# Side-chain replacements in a minibinder against an acyl-CoA thioesterase

The target is an acyl-CoA thioesterase from Alphaproteobacteria.

Target sequence: MKPFAQEFEFARALGLQMVERGDGRCTMAIDVERQRHFSPQGAAHGGVAYSLADTAMGGALTSLLGADQWCATLEIKFNYHVRVGEGRLTCEAAVLHRGKRVANIDARLYQDGRLVSSANGNFAIFAAPVAAPPAAK

Starting minibinder sequence: MSERVEGPGYRIDSELARRPDGSRTLDVVVVFFLPDGRAVRHSFRFDDAAPDDADEVVAELLARH

Predicted structure:
Amino acid sequence: MKPFAQEFEFARALGLQMVERGDGRCTMAIDVERQRHFSPQGAAHGGVAYSLADTAMGGALTSLLGADQWCATLEIKFNYHVRVGEGRLTCEAAVLHRGKRVANIDARLYQDGRLVSSANGNFAIFAAPVAAPPAAK
Amino acid sequence: MSERVEGPGYRIDSELARRPDGSRTLDVVVVFFLPDGRAVRHSFRFDDAAPDDADEVVAELLARH
């Protein structure tokens, strides 16, 4: 997993918007547009909700981490309850428990006040990768 | 109804099931096998599913890995 700043740059190209981030919480949104985000089935691509939640969950966790720490997904369970239509889709992510090496993170996705998807995941926490060891002298 | 697809460094298991009320659910599990021996799992449940509901999510996951 990349540092959140790099992950968020990619997310902005997809249209994801940061609403609020800090203290183990992250709210993000996207304005879903038929011409841009819909599949041939007439609803937003499942990848839109997934990307929003995955990014928000990473944002929530990294808000508790130092610059020298990274995180990576171990597992996520994602539930698609209701198909997503045109309009604002929001995701509220929160760290439920932070251990030394693993954190559990929850995400709720809403459109028009209705819960459309939910997710929970476990993420590894580790030191940012180190280059080759120093040369012996 | 269940299926398994394997590719380089990943496995996808899917199951389309019918509930007693006639509605269908689709469960999809994607596992990535990393070079360091770890496995990373993404599981999806689509309520009131059609068979191709997962295609775009799986394609997105594979492209990101």

All structures and effects on binding described here are computational predictions, not measurements.

## Asp52Ser and Val57Trp

Both replacements lie in the binder's helix, where Asp52 hydrogen-bonds to target Gln41 and Val57 rests against target Gly46. The mutant is predicted to bind much more weakly than the starting design. No reliable binding pose emerges. Tryptophan may fit poorly so close to the target's backbone, but its effect cannot be separated from that of removing the aspartate.

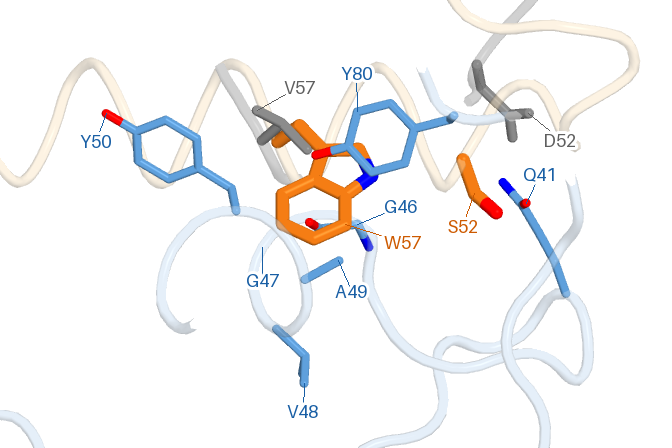
Val57Trp and Asp52Ser are laid onto the earlier pose near target Gln41, Gly46 and Tyr80, with old side chains gray, new ones orange and target residues blue. In every panel, a dashed line is a polar contact in that particular model; the text follows the consensus of the predictions, so the two can differ.

## Phe46Val and Leu61Tyr

Phe46, on the binder's fourth strand, contacts target Tyr80, while Leu61 in the binder's helix contacts target Tyr50. The pair brings a large predicted loss, and the binder's placement becomes uncertain. Valine probably covers less of the Tyr80 ring, and the new tyrosine may bring a hydroxyl into a space better suited to nonpolar atoms.

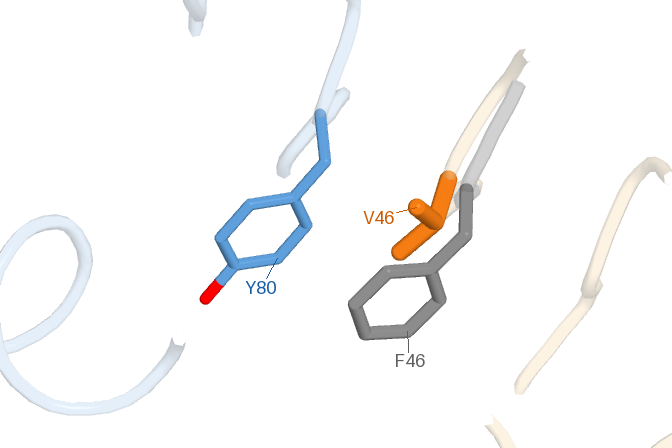
Phe46Val is superimposed on the earlier pose beside target Tyr80.

## Asp52Leu and Leu61Ile

This mutant alters the helix residues that hydrogen-bond to target Gln41 and lean on target Tyr50, respectively. It is far inferior by the score, with no dependable pose to inspect. Leucine's side chain cannot hydrogen-bond, and isoleucine branches close to the helical backbone, so either could contribute.

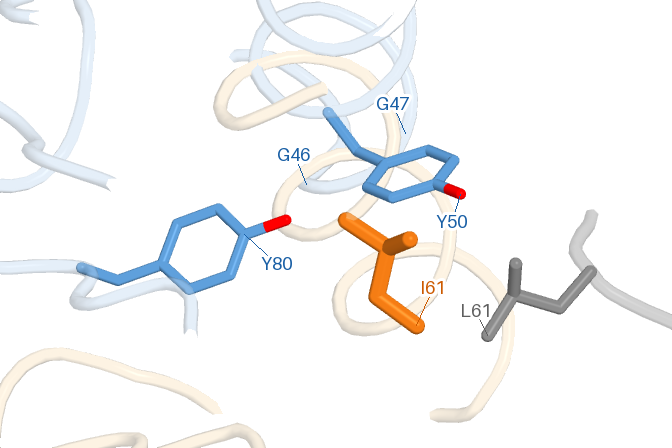
Leu61Ile is placed on the earlier pose near target Gly46, Tyr50 and Tyr80.

## Asp47Asn and Glu56Arg

Binder Asp47, in the loop after the fourth strand, pairs through its backbone with target Tyr80 and hydrogen-bonds to target His81. Glu56 in the binder's helix touches and hydrogen-bonds to target His45. Predicted binding is essentially unchanged, and the starting design remains the running best.

Both new residues keep these hydrogen bonds. Among other shifts, the salt bridge to target Arg83 passes from binder Asp53 to Asp48, and binder His42 loses its hydrogen bond to target Tyr50. Position 56 does not appear to need a negative charge.

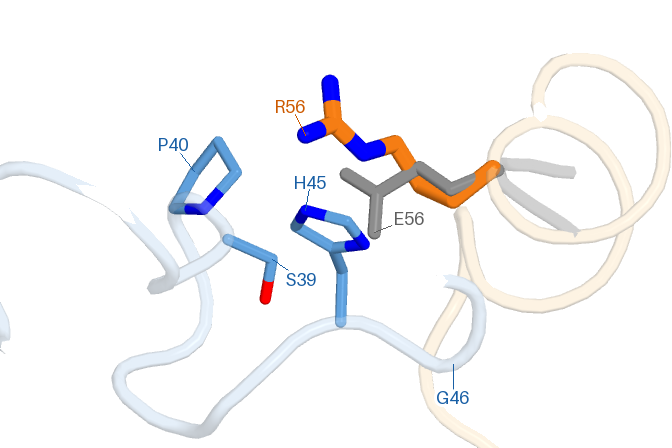
Glu56Arg is shown with target Ser39, Pro40 and His45.

## Arg41Glu and Glu56Leu

Arg41, on the binder's fourth strand, makes backbone hydrogen bonds with target Leu74 and Ile76 and a salt bridge with target Glu75. Binder Glu56 engages target His45. Replacing both is predicted to destabilize the complex severely, and no credible pose remains. Repulsion between the new glutamate and target Glu75 is a plausible cause, although the leucine may share responsibility.

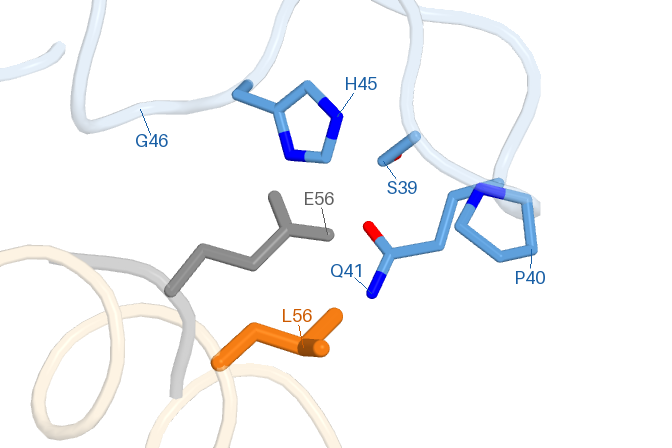
Glu56Leu is overlaid on the earlier pose near target Ser39, Gln41 and His45.

## Glu56Asn and Glu60Phe

These binder glutamates lie one helical turn apart, with Glu56 bonded to target His45 and Glu60 only grazing target Ser51. The modelled interface improves, and the mutant becomes the running best.

Asn56 stays against target His45 without the hydrogen bond, and Phe60 settles onto target Gly47 and Tyr50, while binder Val57 loses touch with target Gly46. Glycine leaves an open patch on a helix that a flat ring can cover. This probably explains the gain, though the two replacements are not tested separately.

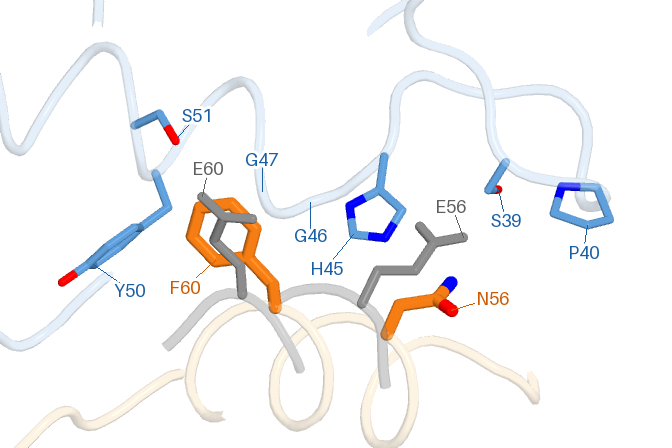
Glu56Asn and Glu60Phe appear with target His45, Gly47, Tyr50 and Ser51.

## Arg38Ala, Asp47Glu, Phe60Tyr and Leu61Phe

Arg38, on the binder's fourth strand, has no persistent target contact, and binder Asp47 engages target Tyr80 and His81. Phe60 covers target Gly47 and shares target Tyr50 with Leu61. The mutant is inferior to the running best by the score.

Glu47 and Phe61 preserve their predecessors' contacts, and binder Arg64 gains one with target Phe10, but Tyr60 retains only target Gly47. Its hydroxyl may displace the ring from target Tyr50, one possible cause among four changes.

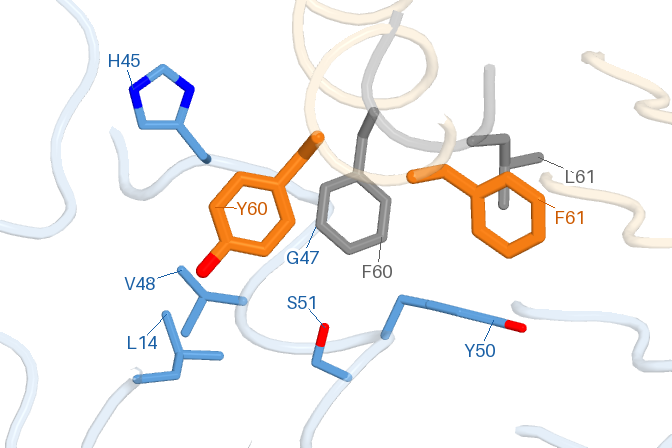
Phe60Tyr and Leu61Phe are drawn with target Gly47, Tyr50 and Ser51.

## Ala39Ser, Ser43Lys, Asp47Phe and Phe60His

On the binder's fourth strand, Ala39 brushes target Leu74, while Ser43 pairs with target Ile76 and Phe78 and touches Lys77. Binder Asp47 bonds to target Tyr80 and His81, and Phe60 lies over target Gly47 and Tyr50. The result is a predicted loss.

The backbone pairing survives, and His60 even adds a hydrogen bond to target Ser51. Phe47 contacts target Asn79 and His81 but gives up the hydrogen bond to the latter. Other possible costs are the like charges of binder Lys43 and target Lys77, and the more polar ring at position 60.

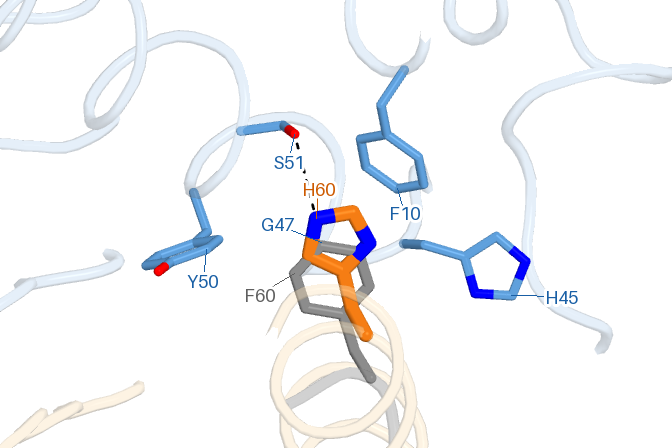
Phe60His is shown among target Gly47, Tyr50 and Ser51.

## Arg38Thr and Phe44Ile

Both positions belong to the binder's fourth strand, where Arg38 makes no lasting target contact and Phe44 sits among target Tyr50, Phe78 and Tyr80. This mutant is predicted to bind more tightly, and both replacements are carried forward.

Thr38 likewise has no steady partner, and Ile44 keeps the two tyrosines while losing target Phe78. The contacts do not explain the gain. Both new residues are β-branched, a shape that favors strands, so they may steady the segment that pairs with the target.

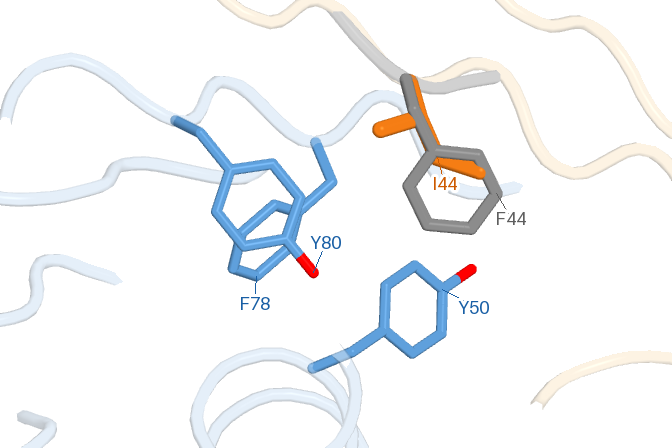
Phe44Ile is pictured with target Tyr50, Phe78 and Tyr80.

## His42Phe, Asp47Ala, Val57Ala and Phe60Glu

In the running best, strand residue His42 hydrogen-bonds to target Tyr50, and Asp47 to target His81. Val57 lightly touches target Tyr80, while Phe60 spans target Gly47, Tyr50 and Ser51. The modelled interface deteriorates sharply.

Phe42 reaches target Tyr50, Thr73 and Ile76, but both of those hydrogen bonds disappear. Ala57 has no stable contact, and Glu60 keeps only target Gly47. Lost polar bonds and thinner packing by the helix probably outweigh the new strand contacts.

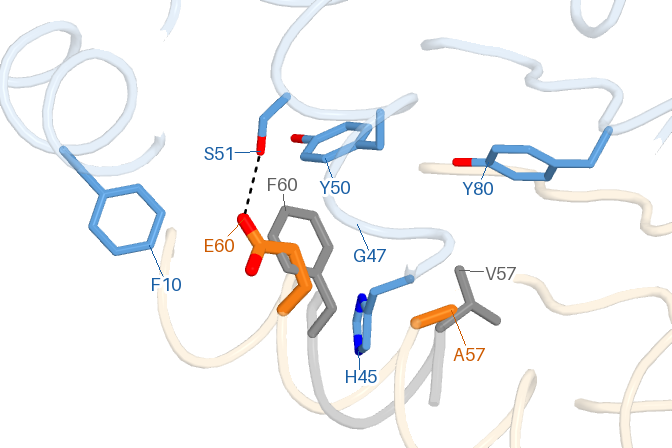
Phe60Glu and Val57Ala appear beside target Gly47, Tyr50 and Tyr80.

## Arg45Val and Val57Met

Binder Arg45 pairs its strand backbone with target Phe78 and Tyr80 and lies against target Asn79, while Val57 just reaches target Tyr80. Together the replacements are predicted to destabilize the complex.

Val45 maintains the pairing but contacts target Lys77 in place of Asn79, and Met57 extends to target Gly46 and Tyr50. Losing the arginine may cost more than the methionine adds, or the methionine may fit poorly among these neighbors.

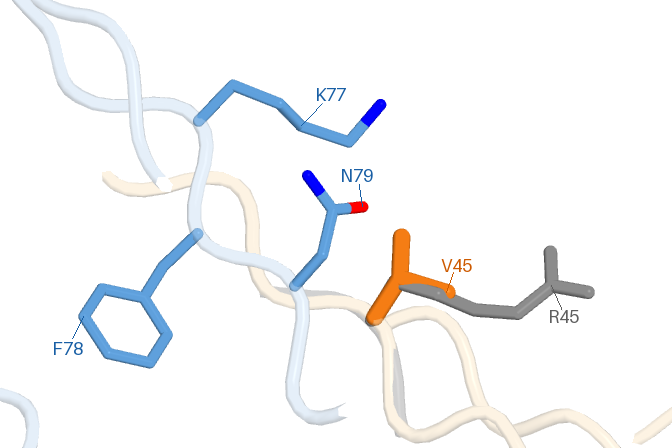
Arg45Val is drawn alongside target Lys77, Phe78 and Asn79.

## Ser14Tyr, Asp27Phe, Ile44Met and Phe60Glu

Ser14, on the binder's second strand, has no regular target partner, whereas Asp27, on the third, forms a salt bridge with target Lys77. Ile44 contacts target Tyr50 and Tyr80, and Phe60 covers target Gly47, Tyr50 and Ser51. A large predicted loss follows.

Neither new aromatic residue holds a target contact, and the salt bridge is gone. Met44 and Glu60 both lose target Tyr50, although Glu60 hydrogen-bonds to target Ser51. Both mutants that restore Glu60 fare badly, which suggests a preference for the ring, though each carries other changes.

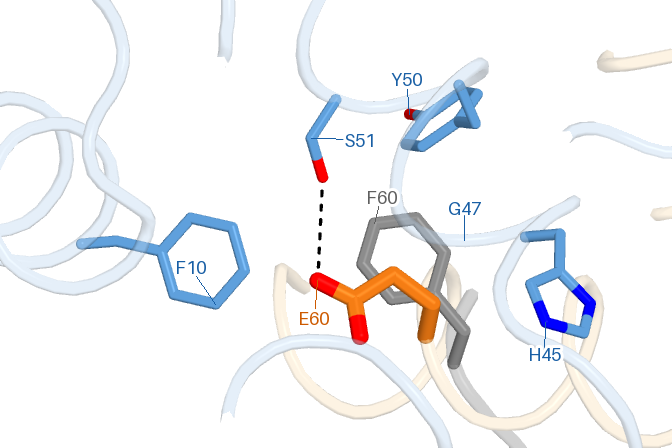
Phe60Glu is shown near target Gly47, Tyr50 and Ser51.

## Ile44Val, Asn56Met, Val57Met and Leu61Phe

Binder Ile44 lies against target Tyr50 and Tyr80. Along the binder's helix, Asn56 meets target His45, Val57 skims target Tyr80, and Leu61 touches target Tyr50. The mutant is superior by the score, and all four replacements enter the running best.

Val44 and Phe61 retain the tyrosine contacts. Met56 reaches target Ser39 as well as His45, Met57 lies on target Gly46 and Tyr80, and binder Arg41 regains its salt bridge with target Glu75. Met57 and Phe61 each occur in an earlier, inferior mutant, so the accompanying replacements seem to matter. The smaller Val44 may leave room for larger helix side chains.

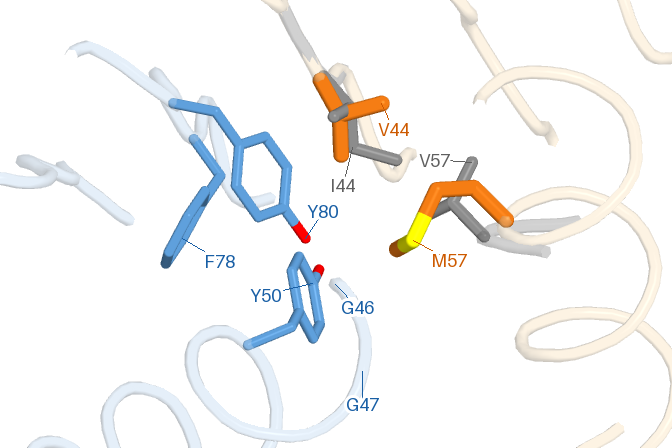
Ile44Val and Val57Met are displayed with target Gly46, Tyr50 and Tyr80.

## Met57Arg and Phe60Ile

Binder Met57 contacts target Gly46 and Tyr80, and Phe60 rests on target Gly47 and Tyr50. With both replaced, the binder is predicted to bind far more weakly and cannot be placed with confidence. Burying a charge and exchanging a flat ring for a branched chain could each spoil the fit over the two glycines.

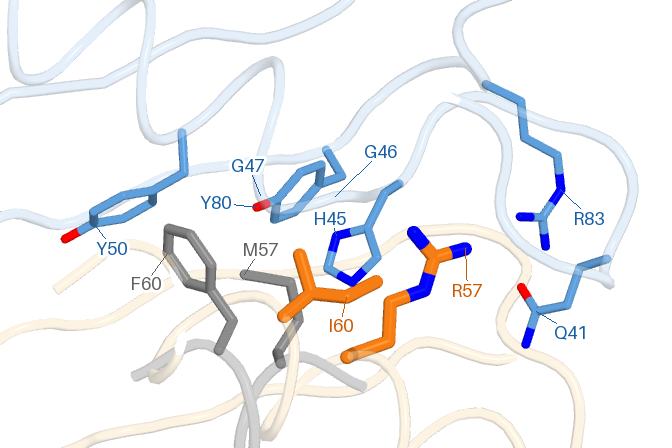
Phe60Ile and Met57Arg are laid onto the earlier pose near target Gly46, Gly47, Tyr50 and Tyr80.

## Met57Tyr and Phe61Asp

This mutant changes the binder methionine against target Gly46 and Tyr80 and the phenylalanine against target Tyr50. The modelled interface deteriorates greatly, leaving no trustworthy pose. Tyrosine may be too rigid for the space that methionine fills, and aspartate would put a charge into largely nonpolar packing.

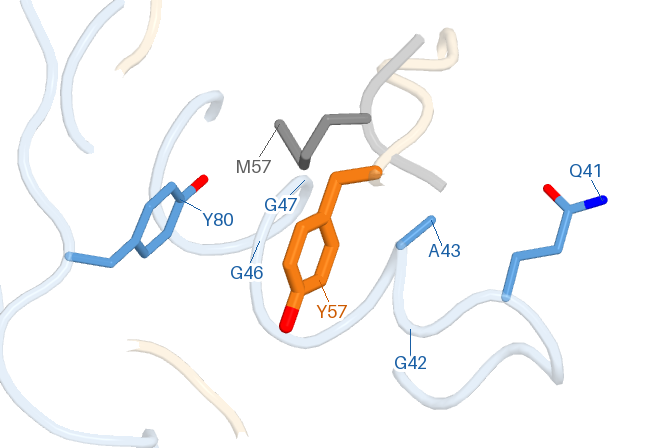
Met57Tyr is shown with target Gly46, Gly47 and Tyr80.

## Asp52Gln and Met57Gln

In the running best, Asp52 lies against target Gln41, and Met57 bridges target Gly46 and Tyr80. The two glutamines are predicted to destabilize the complex strongly, and its arrangement is left uncertain. Glutamine resembles methionine in length, so polarity at position 57 is a possible cause. However, every mutant lacking Asp52 fares badly, and that position may matter as much.

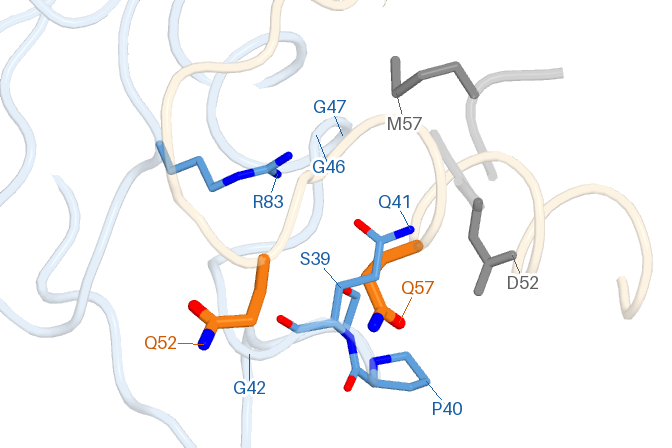
Met57Gln and Asp52Gln are superimposed on the earlier pose near target Gln41, Gly46 and Arg83.

## Ala49Gly and Phe60Met

Ala49, in the binder's loop, makes marginal contact with target Arg83, and Phe60 covers target Gly47 and Tyr50. By the score, the mutant is far inferior to the running best, and it yields no convincing pose. Glycine may loosen the loop that positions the helix, while methionine may be a poor substitute for a flat ring.

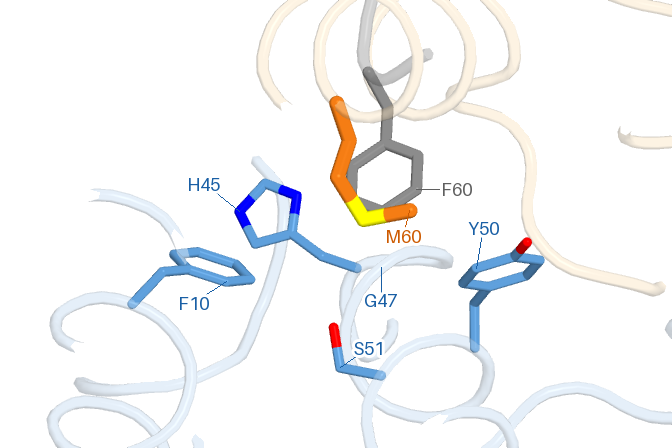
Phe60Met is drawn among target Gly47, Tyr50 and Ser51.

## The final design and what the target favors

The best design overall carries Arg38Thr, Phe44Val, Glu56Met, Val57Met, Glu60Phe and Leu61Phe. It is predicted to bind far more tightly than the starting design, with a confidently modelled interface.

Final sequence: MSERVEGPGYRIDSELARRPDGSRTLDVVVVFFLPDGTAVRHSVRFDDAAPDDADMMVAFFLARH

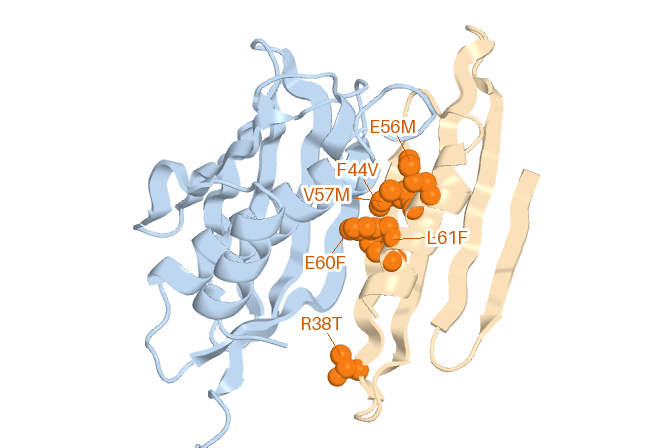
The whole final complex is shown with the target pale blue, the binder pale orange and the side chains that differ from the start as orange spheres.

The predictions favor a binder that pairs with the target's strand from Leu74 to Tyr80 through the backbones of binder positions 41, 43, 45 and 47. Complementary polar side chains surround this pairing: binder Arg41, Asp27, Asp53 and Arg64 form salt bridges with target Glu75, Lys77, Arg83 and Asp54, respectively. Binder His42 hydrogen-bonds to target Tyr50, Asp47 does so to target His81, and Asp52 lies against target Gln41.

The favored packing is nonpolar and centers on target Gly46, Gly47, Tyr50 and Tyr80. On the binder's strand it uses a β-branched residue at 44 and phenylalanine at 46. On the helix it uses phenylalanines at 60 and 61 and a flexible methionine at 57, in combination with Val44, with another methionine at 56 over target Ser39 and His45.

The predictions disfavor mutants with polar, charged or aromatic residues at binder position 57, any tested substitute for Phe60, aspartate at 61, loss of Asp52, or like charges facing target Glu75 and Lys77. Because every mutant contains at least two replacements, these preferences are inferred from combinations.